Q: An arginine on an exposed strand of LolB, an outer-membrane lipoprotein from Burkholderiales, meets both aromatic rings and a glutamate from a 66-residue helical minibinder.

The target sequence is: MPSNPARRTPTMAWPAALPLLAALLAGCATPPPPAGEGAEPAWSGRLALLVQAEPPQRASVAFDLRGRPQRGELLLSGPLGQTLAQVRWDEAGAWLQRPDGTAERHPDMAALTEALTGAALPLAALFDWLDGRPTEVAGWKLLDLDAAAGRLHARRHAPAPLVDLRVAWQPGRP

The starting binder is: SFKERVIRILYERYQEMMSAEYERLEERRARSGGDDDDDDWDELFRFMDELERKMRRLYDYLLENA

How do they fit together?

A: That arginine is target R166. The binder's two helices lie across the strands around it and reach the target loop carrying P79 and L80. All structures and binding outcomes here are computed, not measured.

Q: How does combining Y11->D, M17->A, M18->I and F47->S in the binder change affinity?

A: It probably lowers it sharply. D11 trades the tyrosine's packing on target P79 and L84 for a hydrogen bond to target Q82. I18 still touches target S60, positions 17 and 47 make no lasting contact either way, and binder S19 loses its hydrogen bond to target R58. No single mutation can be blamed.

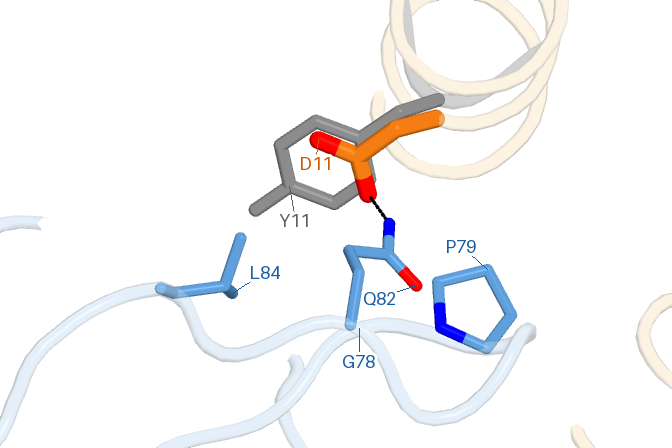
Y11->D, with the old side chain gray, the new one orange, and target P79, Q82 and L84 blue. In every panel, a dashed line is a polar contact in that particular model; the text counts only contacts that most of the models share.

Q: Where does W41->F belong: stronger binder, weaker binder or no change?

A: Stronger, by prediction, and it becomes the best design so far. The smaller ring keeps target R151, H153, R166 and V167 and exchanges L152 for A168, perhaps fitting more easily. Binder D38 also gains a salt bridge to target R151.

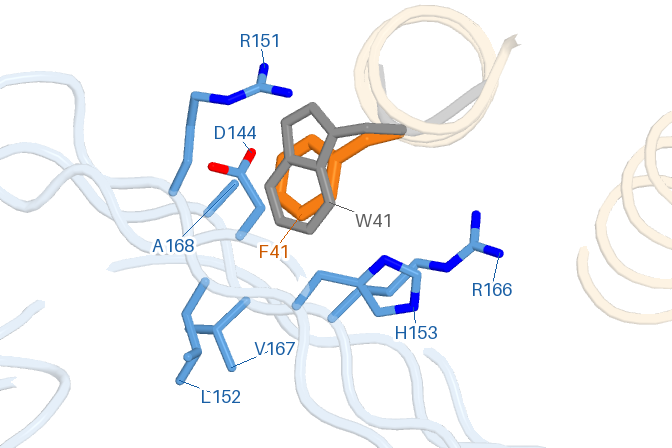
W41->F among target R151, H153, R166 and A168.

Q: I'm thinking about Y11->T next. Is it worth it?

A: Not for binding, as no change is expected. Threonine gives up packing against target G78, P79 and L84 but hydrogen-bonds to Q82, which may compensate. Y11 stays.

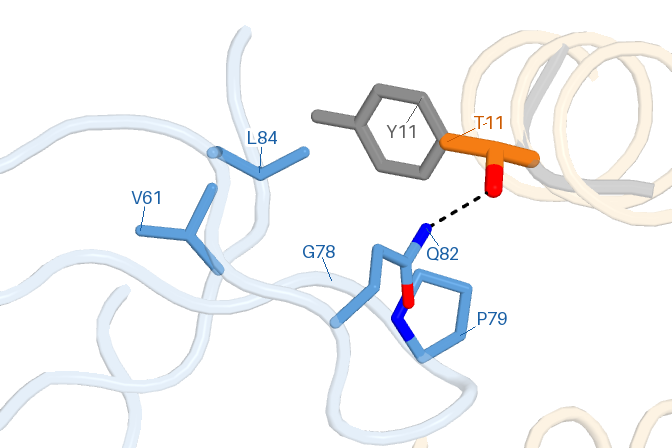
Y11->T beside target G78, P79, Q82 and L84.

Q: Is the D42->W variant worse at binding than the best design so far?

A: No, it is predicted to be equivalent, and D42 stays. A salt bridge to target R151 gives way to packing against R151 and A168, apparently an even trade.

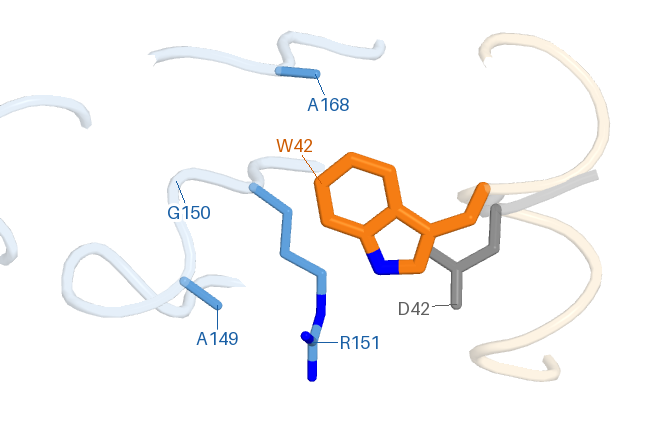
D42->W near target R151 and A168.

Q: Could Y14->I, D40->S, F41->Y and E52->W together weaken the interaction?

A: Yes, they likely weaken it greatly. Beforehand, binder Y14 and E52 both touch target P79, F41 lies on the strands, and D40 grazes target R166. The variant cannot be placed reliably, so there are no new contacts to explain the loss.

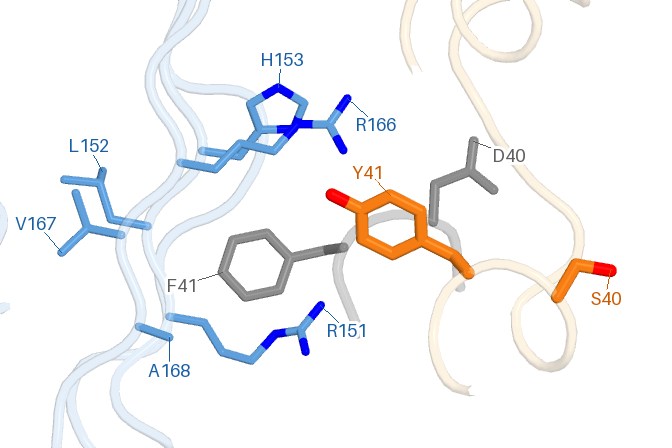
F41->Y and D40->S, overlaid on the earlier pose, with target R151, H153 and R166.

Q: What does E52->S alone do to affinity?

A: It probably lowers it a great deal, and again no dependable pose emerges. E52 forms a salt bridge with target R46 and rests against target P79. Serine may be too short to reach either.

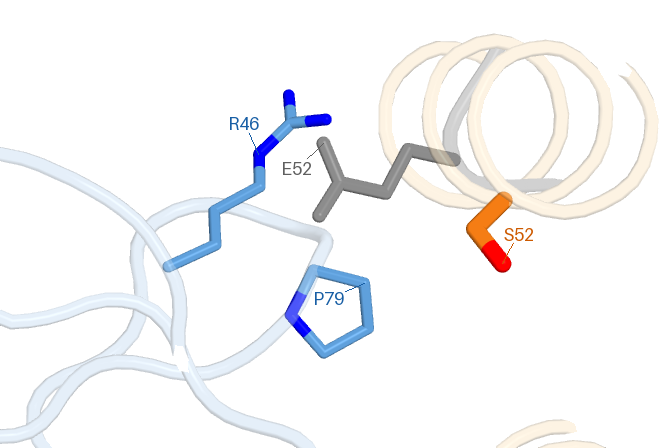
E52->S, overlaid on the earlier pose, with target R46 and P79.

Q: How would you class D38->P: stronger, weaker or unchanged?

A: Stronger in the predictions, so it joins F41 in the best design so far. D38 pairs with target R151 but sits near the negative target D144. Proline only brushes R151, while binder D36 gains a salt bridge to target R155. That new pair and the relief of repulsion may explain the gain.

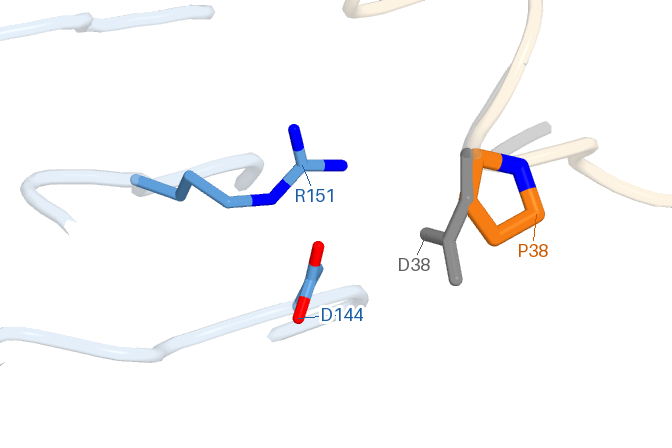
D38->P beside target D144 and R151.

Q: Is it worth combining E23->R, E26->L, P38->D and F41->W?

A: Probably not, since binding is predicted to fall steeply. The binder shifts, taking W41 to target L50, Q52 and D164, and D38 to target R155. Position 23 leaves target R58, and L26 touches target P56 instead of L50 and R166. The mutations' separate effects cannot be untangled.

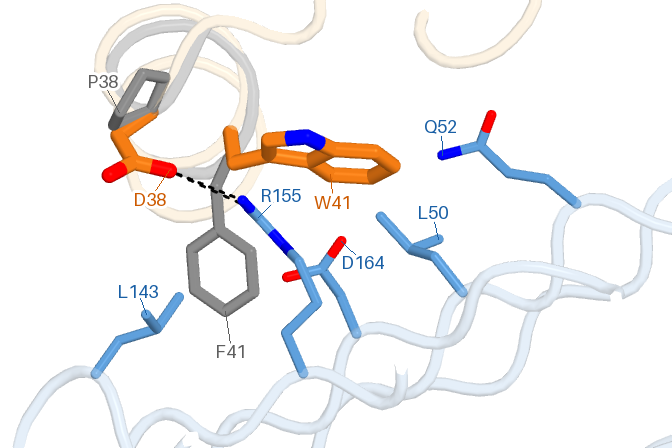
F41->W and P38->D, with the old binder overlaid on the new pose, near target L50, Q52, R155 and D164.

Q: Does the E26->P variant bind worse than the best design so far?

A: Yes, far worse by prediction. Packing on target L50 and the salt bridge to target R166 both vanish. Proline also lacks a backbone NH, so it may distort the first helix.

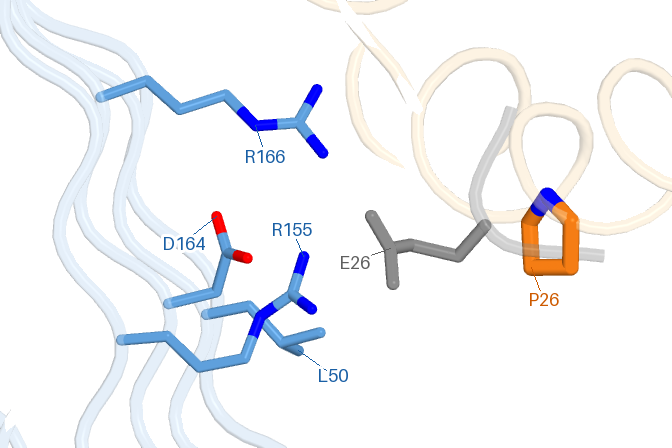
E26->P near target L50, D164 and R166.

Q: Could F41->W by itself weaken the interaction?

A: Yes, it likely does. Tryptophan keeps the same packing partners and even adds a hydrogen bond to the backbone of target L152, so the contacts don't explain the drop. It does agree with the earlier comparison of these rings.

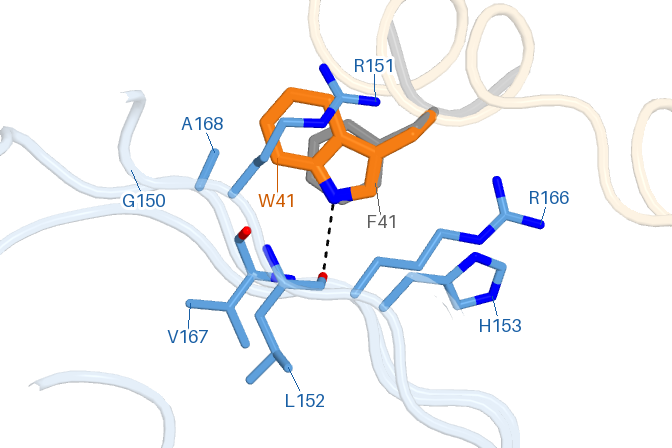
F41->W among target R151, L152, H153 and R166.

Q: How does F45->Y change affinity?

A: It probably lowers it severely. F45 nestles among target R46, L47, R166, V167 and A168. Tyrosine hydrogen-bonds to the backbones of R46 and R166 but packs only against R46 and A168, suggesting that the hydroxyl spoils a snug fit.

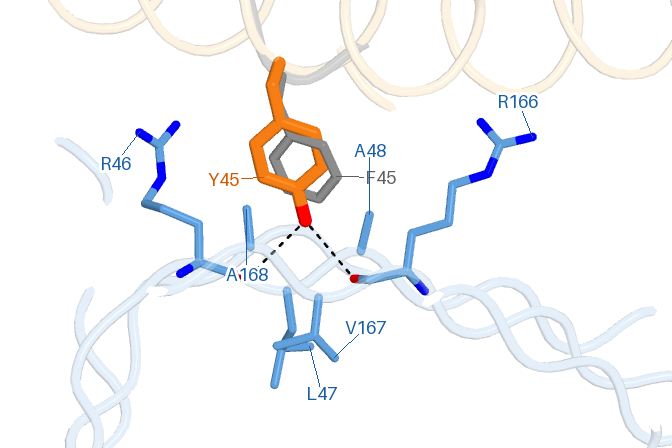
F45->Y among target R46, L47, R166, V167 and A168.

Q: Which bin takes Y22->W: stronger, weaker or no change?

A: No change is predicted, so Y22 stays. Tryptophan loses the hydrogen bonds to target D164 but still covers target A48, L49, L50 and R58. The packing seems to matter more than the hydroxyl.

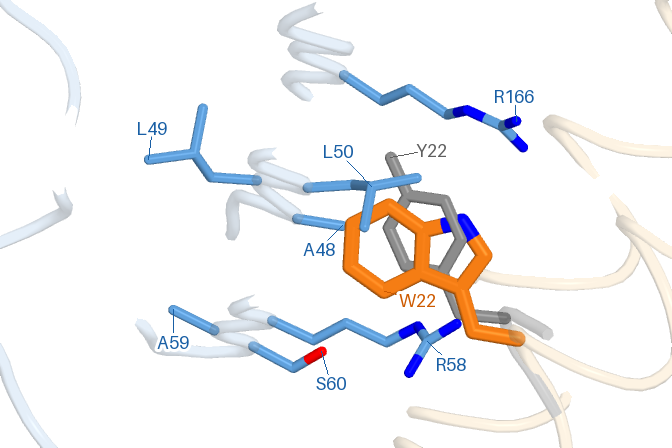
Y22->W beside target A48, L49, L50 and R58.

Q: Would Y22->R be worthwhile?

A: Probably not. A large loss of binding is predicted, with no trustworthy pose. Arginine removes the ring from that largely nonpolar patch and would bring positive charge near target R58, and either could hurt.

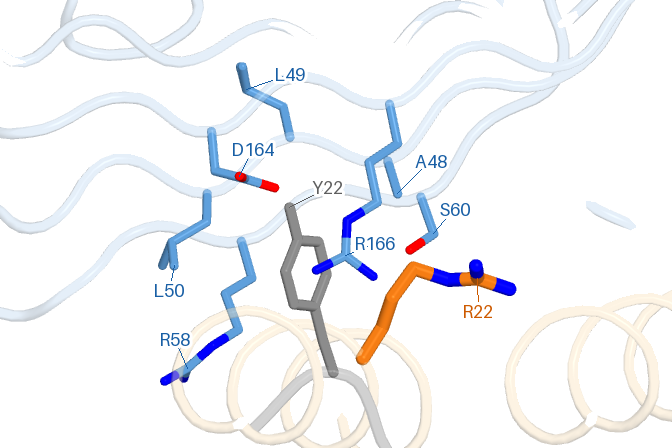
Y22->R, overlaid on the earlier pose, with target A48, L50, R58 and D164.

Q: Is F41->T a worse binder than the best design so far?

A: No, it is modelled as equivalent, and F41 stays. Threonine loses target H153, V167 and A168 but still touches R151 and R166, and hydrogen-bonds to the latter. A ring appears to be optional here.

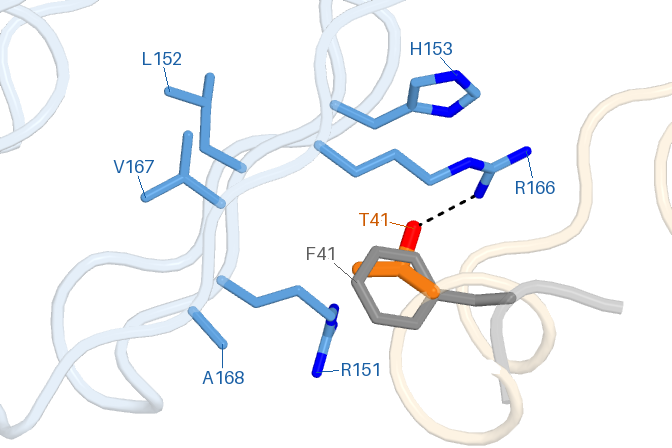
F41->T near target R151, H153 and R166.

Q: Could D42->W weaken the interaction now that P38 is in place?

A: Yes, this time it likely does. Tryptophan again swaps the salt bridge to target R151 for packing on R151 and A168. Earlier, binder D38 also paired with that arginine, so without it the charge on D42 may matter more.

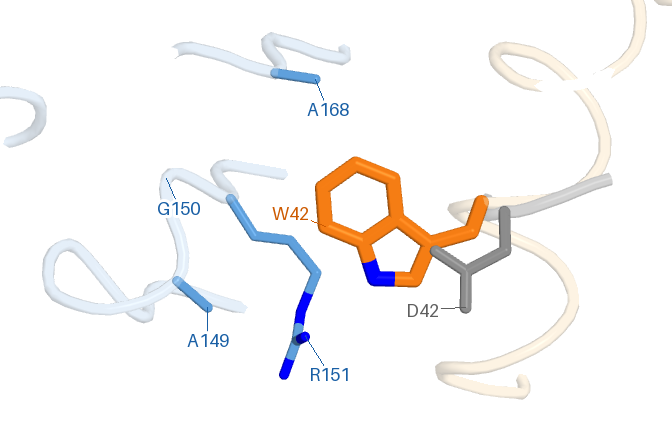
D42->W, with the old binder overlaid on the new pose, near target R151 and A168.

Q: How do Y14->F, E23->D, R29->Q and F41->Y together change affinity?

A: They probably lower it. F14 adds contact with target S60, D23 pairs with target R58, and Q29 removes a positive charge near target R155. Y41 trades some packing for hydrogen bonds to the backbones of target L152 and V167. Binder D36 and D42 lose their salt bridges, however, which may outweigh the gains.

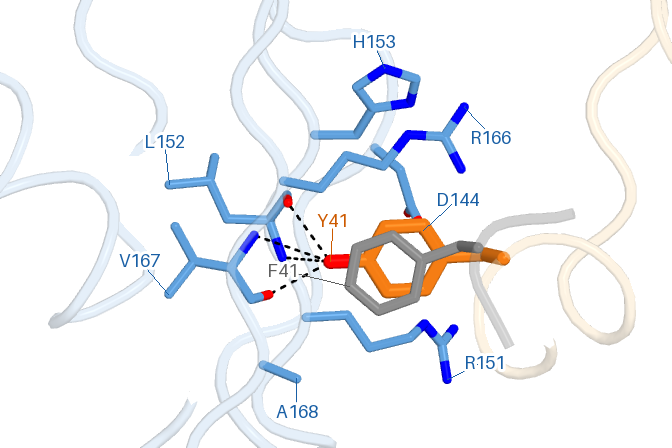
F41->Y among target R151, L152, R166 and V167.

Q: How would you sort Y11->T, Q15->E, Y22->F and E52->K together: stronger, weaker or no change?

A: Stronger, by prediction, and all four are kept. T11 touches target P79 and hydrogen-bonds to Q82. Position 15 loses its hydrogen bond to the backbone of target S60, while binder Y14 gains one. F22 keeps the ring's packing without the bonds to target D164. K52 loses the salt bridge to target R46 but still reaches P79, hinting that serine lacks length more than charge. No one mutation can take the credit.

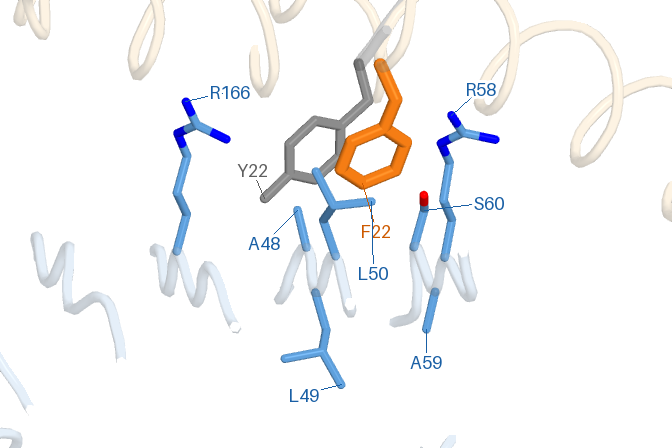
Y22->F beside target A48, L49, L50 and R58.

Q: Which design is best overall?

A: That last variant, which is predicted to bind far better than the start. It carries Y11->T, Q15->E, Y22->F, D38->P, W41->F and E52->K.

Its sequence is: SFKERVIRILTERYEEMMSAEFERLEERRARSGGDDDPDDFDELFRFMDELKRKMRRLYDYLLENA

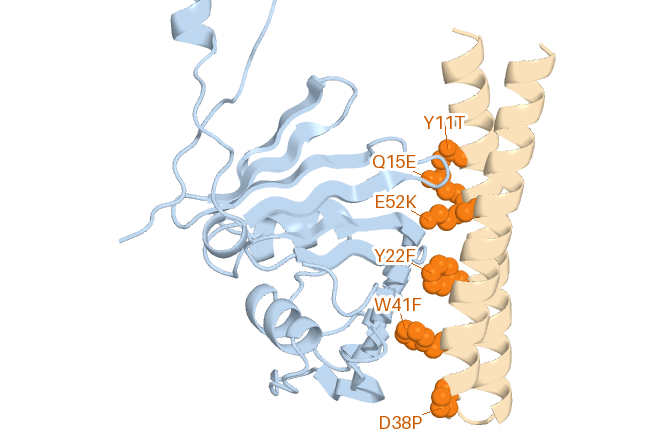
The final complex, with the target pale blue, the binder pale orange, and side chains that differ from the start as orange spheres.

Q: What does this target want from a binder?

A: On the strands, the predictions favor phenylalanine at binder position 45 and an aromatic ring at 22, over target A48 to L50. At 41, phenylalanine or threonine is preferred to tryptophan. The target's P79 and L80 loop is covered by binder I7, L10, Y14 and Y59, along with a long, flexible side chain at 52, where glutamate and lysine both appear workable.

Around this packing, the favored design pairs binder D36, D42 and D49 with target R155, R151 and R46 respectively, keeps E26 against target L50, and has proline instead of aspartate at 38. The predictions argue against arginine at 22, proline at 26, tyrosine at 45 and serine at 52, and against tryptophan at 42 once D38 is gone.